# A nanobody against bacterial acyl carrier protein

The nanobody covers a largely nonpolar helix face of bacterial acyl carrier protein and the loop that follows it. The helix offers small and branched side chains to pack against, while the loop presents exposed backbone and acidic side chains.

Target sequence: MDDTELRSIVIATLKEIAPEIEEAGLRPERPLRQQVDLDSMDWLNFLVGLAGRLAVEIPEADYRKLATVNDLVAYLRDARRRAG

Starting nanobody: EVQLLESGGGEVQPGGSLRLSCAASGFTSRGELSSWYRQAPGKQREWVSTIQSSGSIFYAESVKGRFTISRDNAKNTLYLQMSSLRAEDTAVYYCAKLVRARYDGSGLFSLIFYWGQGTLVTVKP

Here is the predicted structure of the unmutated complex.
């Protein structure tokens, strides 16, 4: 699975929680929670959805690595390789 | 000890139906979601369907309209009803449960999968 596919899954999962979002309006290098109004519950549900869709585990120590769309794609790429 | 045990696999003709079950035992934390995955010989494991603790249900495009995920919370059992089966559905099917795992007391949780051993579904050519 390449970064384009991972990015699509990230955006699709985000839209399940915030359907009004358009990918073109997101800056992938900026913190996602500064661009989309997600409370703490929404954020956790987003991570749960990604973990489930991609069959990856997310240790709590890694949550700080998941601020931007670019961060998420890079993290999930590496996490999928570790899950094999 | 946590355990997931799949059953219901077997051989079926194209167009046929099977119902897979996944019995969960030994879990001490609330699950976030349960999912079915499958792996055909020589291919990567593929997501099939998810049911979240909220009841929200999602399917891979390749199975929409043919497969139905459901659960019986009283029996701690996850189901996958498969119909209109095709040769490309031949795979080992795995159930998995994503849970919030034990933490260091900070209020944060790791997201951890538990996996079953799998049950083989063969759709005859």
């Amino acid at each position: 699975m390449d970064d384009t596919e991972l990015r699509s899954i990230v955006i699709a999962t985000l839209k399940e929680i915030a359907p009004e979002i358009e990918e073109a309006g997101l800056r992938p290098e900026r913190p996602l929670r500064q661009q989309v109004d997600l409370d703490s519950m929404d954020w956790l549900n987003f991570l749960v959805g990604l973990a489930g869709r991609l069959a990856v585990e997310i240790p709590e120590a890694d949550y700080r690595k998941l601020a931007t769309v670019n961060d998420l794609v890079a993290y999930l790429r590496d996490a999928r390789r570790r899950a094999g | 000890e946590v355990q997931l045990l799949e059953s219901g696999g077997g051989e079926v003709q194209p167009g046929g139906s099977l119902r897979l079950s996944c019995a969960a035992s030994g879990f001490t934390s609330r699950g976030e979601l349960s999912s079915w995955y499958r792996q055909a010989p020589g291919k990567q494991r593929e997501w099939v369907s998810t049911i979240q603790s909220s009841g929200s249900i999602f399917y891979a495009e390749s199975v929409k309209g043919r497969f139905t995920i459901s659960r019986d919370n009283a029996k701690n059992t996850l189901y996958l009803q498969m119909s209109s089966l095709r040769a490309e559905d031949t795979a080992v099917y795995y159930c998995a449960k994503l849970v919030r795992a034990r933490y260091d007391g900070s209020g944060l949780f790791s997201l951890i999968f538990y996996w079953g051993q799998g049950t083989l579904v063969t759709v005859k050519p």

Numbering runs sequentially along each chain and follows no antibody scheme. The binder's CDR1 meets the target helix at Val48 and Gly52, its CDR3 lies along the target loop from Ala55 to Glu60, and framework aromatics add further contacts.

All structures and outcomes here are computed, with each effect inferred from a modelled interface and none measured. Every mutant is made from, and compared with, the best design so far.

## 1. Ser110Tyr

Ser110Tyr is predicted to be damaging. This CDR3 serine rests against target Pro59 and hydrogen-bonds to the backbone of Glu60. The mutant has no reliable pose, perhaps because a ring cannot fit so close to the loop.

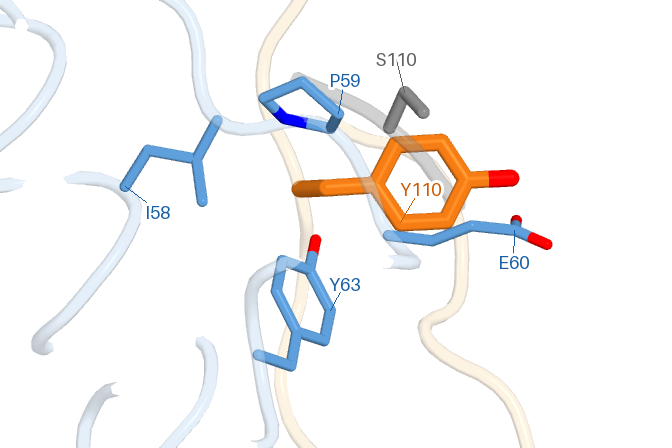
Ser110Tyr laid onto the earlier design's pose, with the old side chain gray, the new one orange, and target Ile58, Pro59, Glu60 and Tyr63 blue. Dashes in these pictures mark polar contacts in a single prediction; the discussion ignores those that don't recur across predictions.

## 2. Tyr103Gly

Tyr103Gly comes out ahead in the prediction and is carried forward. Either residue at this CDR3 position only grazes target Glu60, but binder Phe109 now packs against target Leu44. Removing the ring may let CDR3 settle better against the helix.

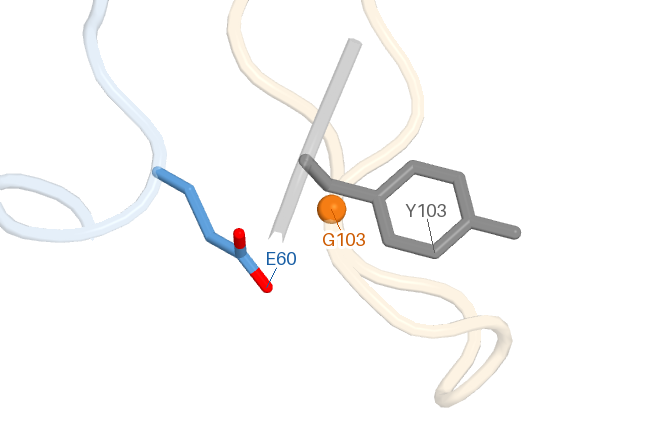
Tyr103Gly beside target Glu60.

## 3. Ile112Glu

The prediction puts Ile112Glu behind. The CDR3 isoleucine lies against target Glu57, and the mutant cannot be placed with confidence. Repulsion between neighbouring carboxylates is a plausible cause.

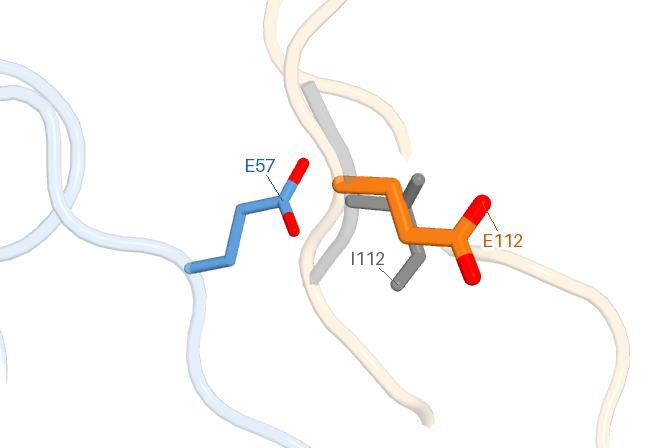
Ile112Glu beside target Glu57.

## 4. Phe113Tyr

Phe113Tyr is predicted to be severely damaging. This CDR3 phenylalanine covers target Ala51, Ala55, Val56 and Glu57, and its backbone hydrogen-bonds to Glu57. Tyrosine adds only a hydroxyl, yet no dependable pose emerges, suggesting a site poorly suited to a longer, polar tip.

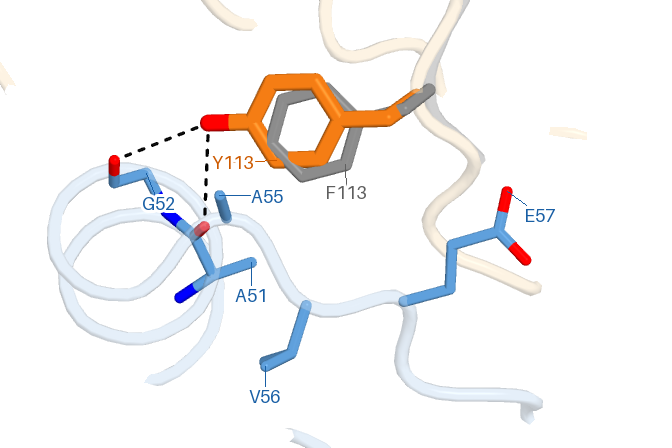
Phe113Tyr with target Ala51, Gly52, Ala55, Val56 and Glu57.

## 5. Leu98Phe + Gly103Lys

Together, Leu98Phe + Gly103Lys come out far behind in the prediction. In CDR3, Leu98 touches target Val48 and Gly103 skims target Glu60, whereas the mutant's placement is uncertain. A larger ring could crowd the helix, but its effect cannot be separated from the lysine's.

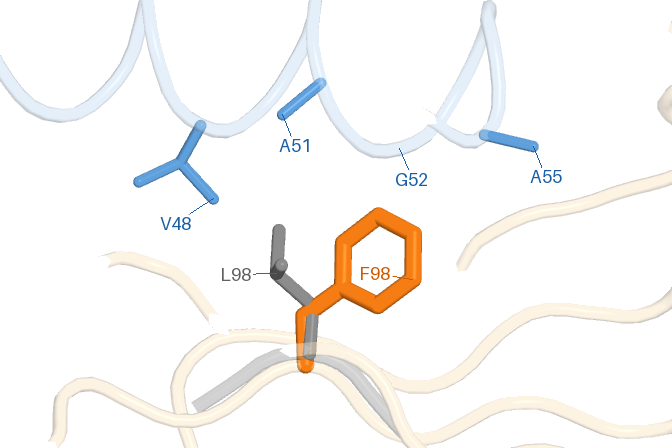
Leu98Phe with target Val48, Ala51, Gly52 and Ala55.

## 6. Gly31Ile

Gly31Ile is predicted to be advantageous and joins the best design so far. Neither residue at this CDR1 position makes a lasting contact with the target, so the contacts do not explain the gain.

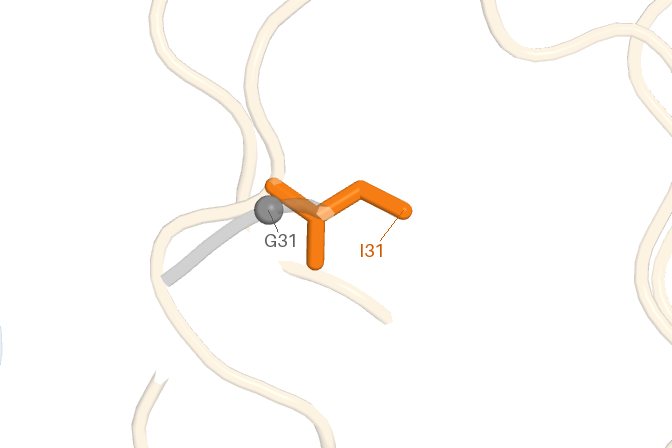
Gly31Ile, with no target residue near enough to draw.

## 7. Phe113Asn

With Phe113Asn, the design falls far behind in the prediction. The ring that spans target Ala51, Ala55, Val56 and Glu57 gives way to a small amide, and no convincing pose remains. A polar side chain probably makes a poor cover for this mostly nonpolar patch.

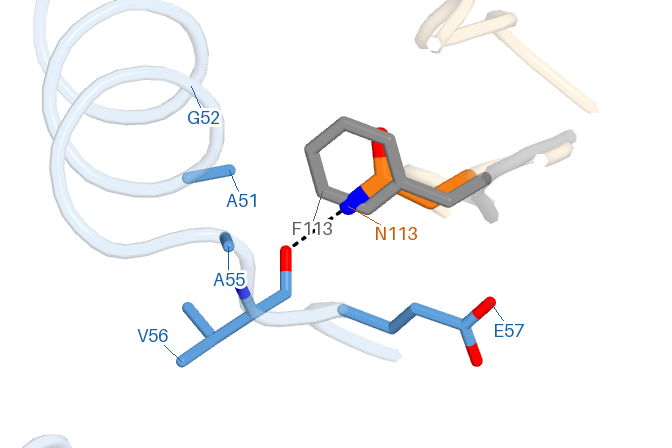
Phe113Asn with target Ala51, Gly52, Ala55, Val56 and Glu57.

## 8. Phe113Val

Phe113Val is predicted to be highly damaging. Valine keeps the packing and backbone hydrogen bond with target Glu57 but no longer reaches Ala51, Ala55 or Val56. A new backbone hydrogen bond from binder Phe109 to target Glu60, and packing of binder Leu111 against target Leu47, do not compensate. The site seems to need reach as well as hydrophobicity.

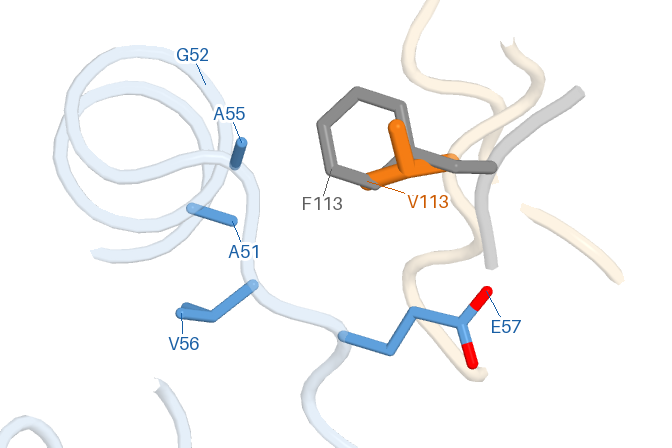
Phe113Val with target Ala51, Gly52, Ala55, Val56 and Glu57.

## 9. Leu108Thr + Phe113Tyr

The prediction places Leu108Thr + Phe113Tyr far behind. In CDR3, Leu108 leans on target Glu60 and Tyr63, while threonine keeps only Glu60 and hydrogen-bonds to it. Tyr113 retains the phenylalanine's contacts and adds a hydrogen bond to the backbone of target Ala51. Elsewhere, binder Leu111 gains target Leu47, and framework Trp47 loses target Arg53.

Phe113Tyr is very damaging alone and may account for this result. Extra hydrogen bonds need not help, since polar groups must shed water to form them.

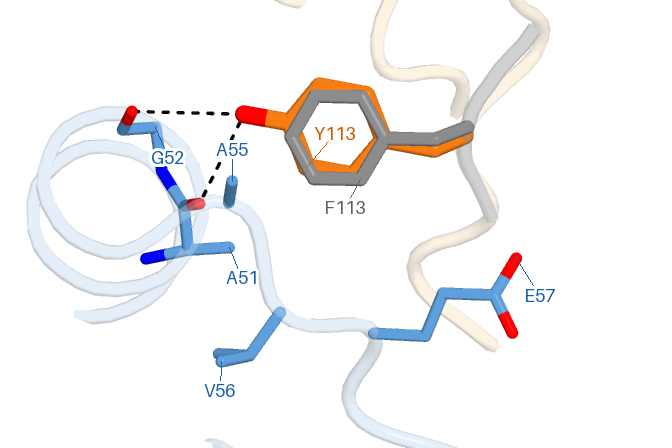
Phe113Tyr among target Ala51, Gly52, Ala55, Val56 and Glu57.

## 10. Leu111Arg

Leu111Arg is predicted to be strongly damaging. This CDR3 leucine sits against target Val48 and Ile58 and pairs its backbone with that of Ile58. The mutant lacks a trustworthy pose, likely because a long, charged side chain does not suit this nonpolar site.

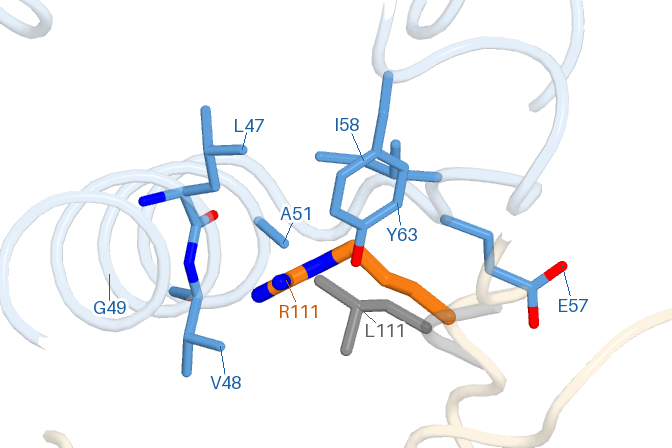
Leu111Arg laid onto the earlier design's pose, with target Leu47, Val48, Gly49, Ala51, Glu57, Ile58 and Tyr63.

## 11. Ser110Leu

Ser110Leu comes out far behind in the prediction. Leucine has no hydroxyl to offer the backbone of target Glu60, and the complex is no longer modelled with confidence. Taken with the tyrosine mutant, this suggests that the space beside target Pro59 calls for a small hydrogen-bond donor.

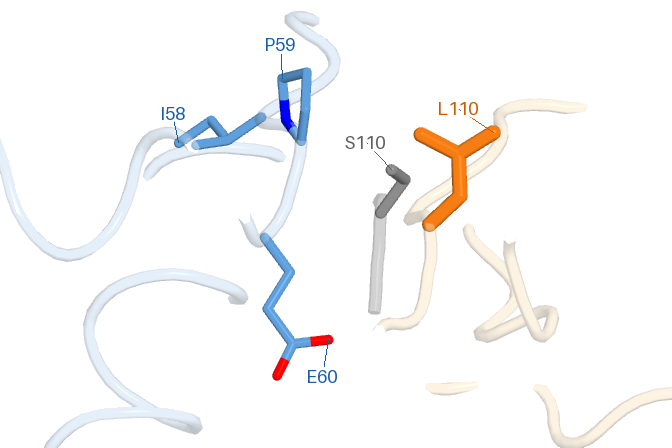
Ser110Leu with target Ile58, Pro59 and Glu60.

## 12. Ile112Pro

Ile112Pro is predicted to be very damaging. The isoleucine contacts target Glu57, and the proline mutant finds no reliable placement. Binder residues 111 and 113 both hydrogen-bond to the target through their backbones, so a proline between them may distort that arrangement.

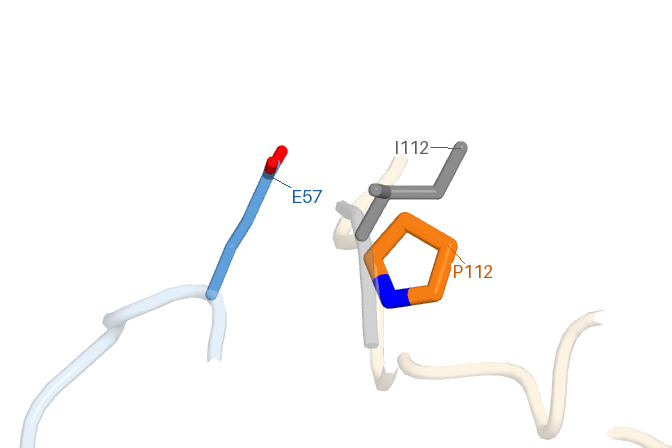
Ile112Pro beside target Glu57.

## 13. Gly103Arg + Phe109Ile

The pair Gly103Arg + Phe109Ile lands far behind in the prediction. Arginine forms a salt bridge with target Glu57, where glycine only brushes Glu60. At CDR3 position 109, packing against target Leu44 and a backbone hydrogen bond to Tyr63 give way to backbone pairing with Glu60.

Binder Leu98 and Leu111 also lose their packing against target Val48 and Ile58 respectively, and binder Ser110 loses its hydrogen bond. These losses appear to outweigh the salt bridge, though neither replacement can be blamed alone.

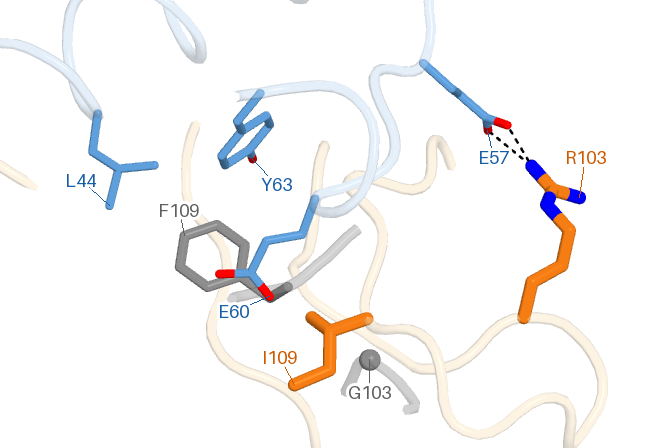
Gly103Arg + Phe109Ile with target Leu44, Glu57, Glu60 and Tyr63.

## 14. Leu33Ile

Leu33Ile is predicted to be severely damaging. The CDR1 leucine touches target Val48 and Gly52, but isoleucine reaches only Val48. Glycine leaves a hollow on a helix surface, and a side chain that branches nearer its own backbone may fail to fill it.

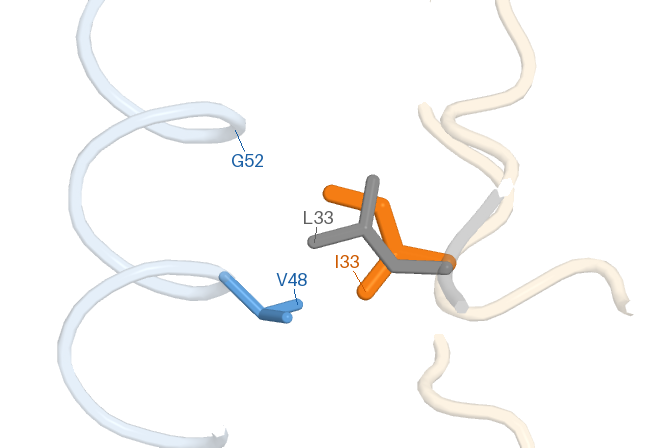
Leu33Ile with target Val48 and Gly52.

## 15. Gly103Ser + Asp104Asn

Gly103Ser + Asp104Asn comes out ahead in the prediction, and both CDR3 replacements are kept. Serine packs against target Glu60, which glycine hardly reaches. Asp104 makes a backbone hydrogen bond to the same glutamate, whereas asparagine has no persistent contact. Removing a negative charge near Glu60 may help, as may the closer packing, but their shares are unknown.

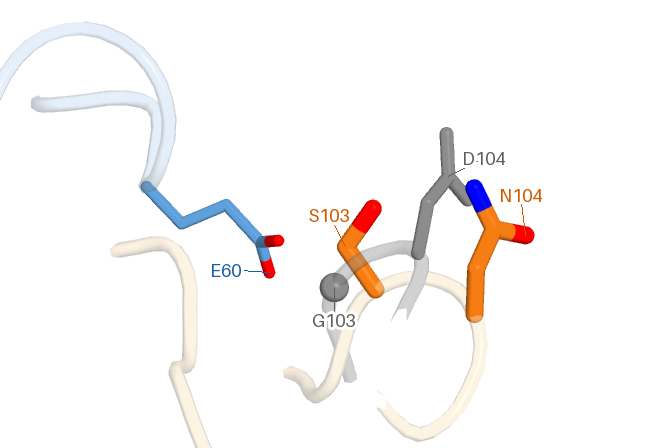
Gly103Ser + Asp104Asn beside target Glu60.

## 16. Leu111Ile

In the prediction, Leu111Ile falls far behind. Isoleucine preserves the contacts with target Val48 and Ile58, including the backbone pairing, and adds Leu47 and Ala51. Binder Ile112, however, loses target Glu57. The altered branching may shift this stretch of CDR3, although the contacts hardly explain so large a drop.

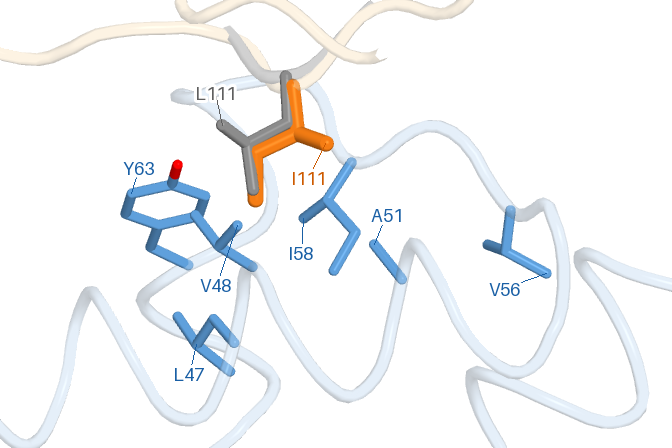
Leu111Ile with target Leu47, Val48, Ala51, Val56, Ile58 and Tyr63.

## 17. Leu33Val

Leu33Val is predicted to be highly damaging. Where leucine bridges target Val48 and Gly52, the shorter valine yields no dependable pose. Valine and isoleucine both branch at the beta carbon, which suggests that leucine's more distant fork matters here.

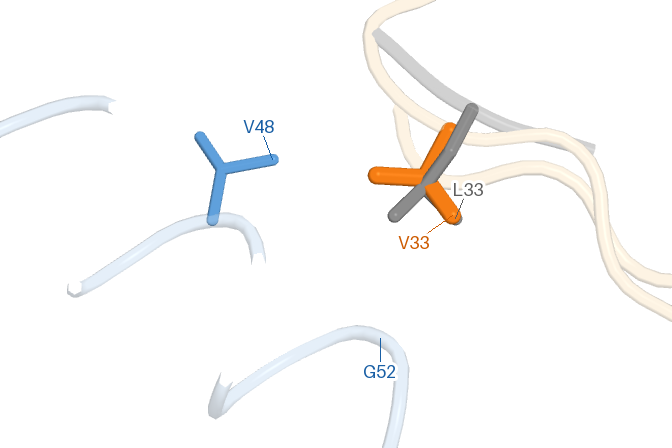
Leu33Val with target Val48 and Gly52.

## 18. Arg102Tyr

Arg102Tyr is predicted to be advantageous and is carried forward. This CDR3 position has no consistent contact with the target before or after, leaving the improvement unexplained by the interface.

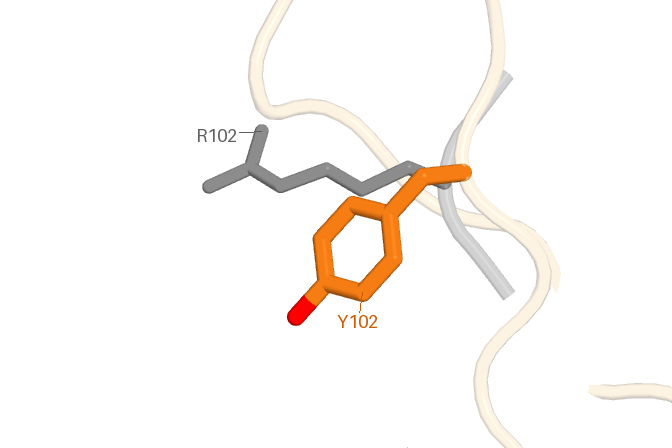
Arg102Tyr, with no target residue near enough to draw.

## 19. Leu111Ile

Leu111Ile, now in the design carrying Tyr102, comes out far behind in the prediction. Isoleucine again keeps leucine's contacts and adds target Leu47 and Ala51. Binder Arg100 gains a hydrogen bond to target Asn45, and binder Phe109 and Phe113 reach target Val48 and Gly52 respectively, while binder Glu32 loses Val48. The contacts give no clear cause, but the repeated result suggests that leucine's shape matters more than added contacts.

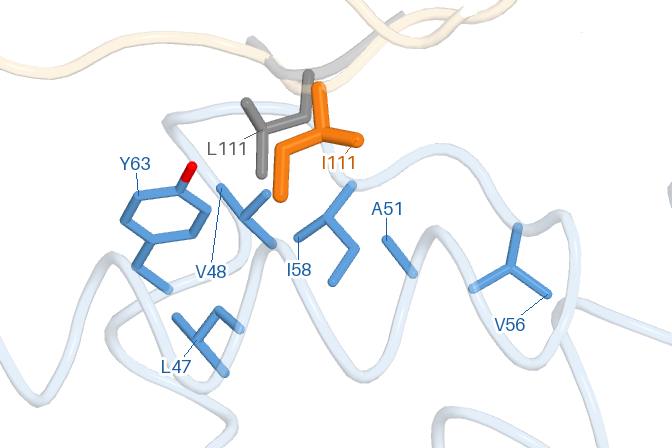
Leu111Ile among target Leu47, Val48, Ala51, Val56, Ile58 and Tyr63.

## What this target wants from a binder

The best design overall is mutant 18, which differs from the start by Gly31Ile + Arg102Tyr + Tyr103Ser + Asp104Asn. It comes out far ahead of the start in the prediction, with a confidently modelled interface.

Final nanobody: EVQLLESGGGEVQPGGSLRLSCAASGFTSRIELSSWYRQAPGKQREWVSTIQSSGSIFYAESVKGRFTISRDNAKNTLYLQMSSLRAEDTAVYYCAKLVRAYSNGSGLFSLIFYWGQGTLVTVKP

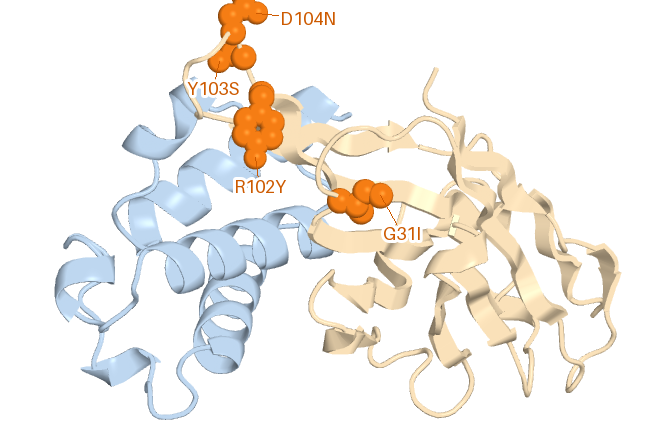
The whole final complex, with the target pale blue, the binder pale orange and the side chains that differ from the start as orange spheres.

The predictions favor an interface carried by CDR3 positions 110 to 113, together with Leu33 of CDR1 over target Val48 and Gly52. They prefer a small hydrogen-bonding serine at 110, leucine at 111 against target Val48 and Ile58, an uncharged isoleucine at 112 beside target Glu57, and a nonpolar phenylalanine ring at 113. Framework Tyr37, Trp47 and Trp115 also touch the target, but their importance is untested.

The predicted gains lie outside this core, with isoleucine at binder position 31, tyrosine at 102, and the neutral pair Ser103 and Asn104, of which the serine hydrogen-bonds to target Glu60 in the final model. Within the binder's core, the predictions favor avoiding bulk at 110, charge at 111 or 112, proline at 112, a smaller or more polar side chain at 113, and beta branching at 33 or 111, however conservative the replacement looks.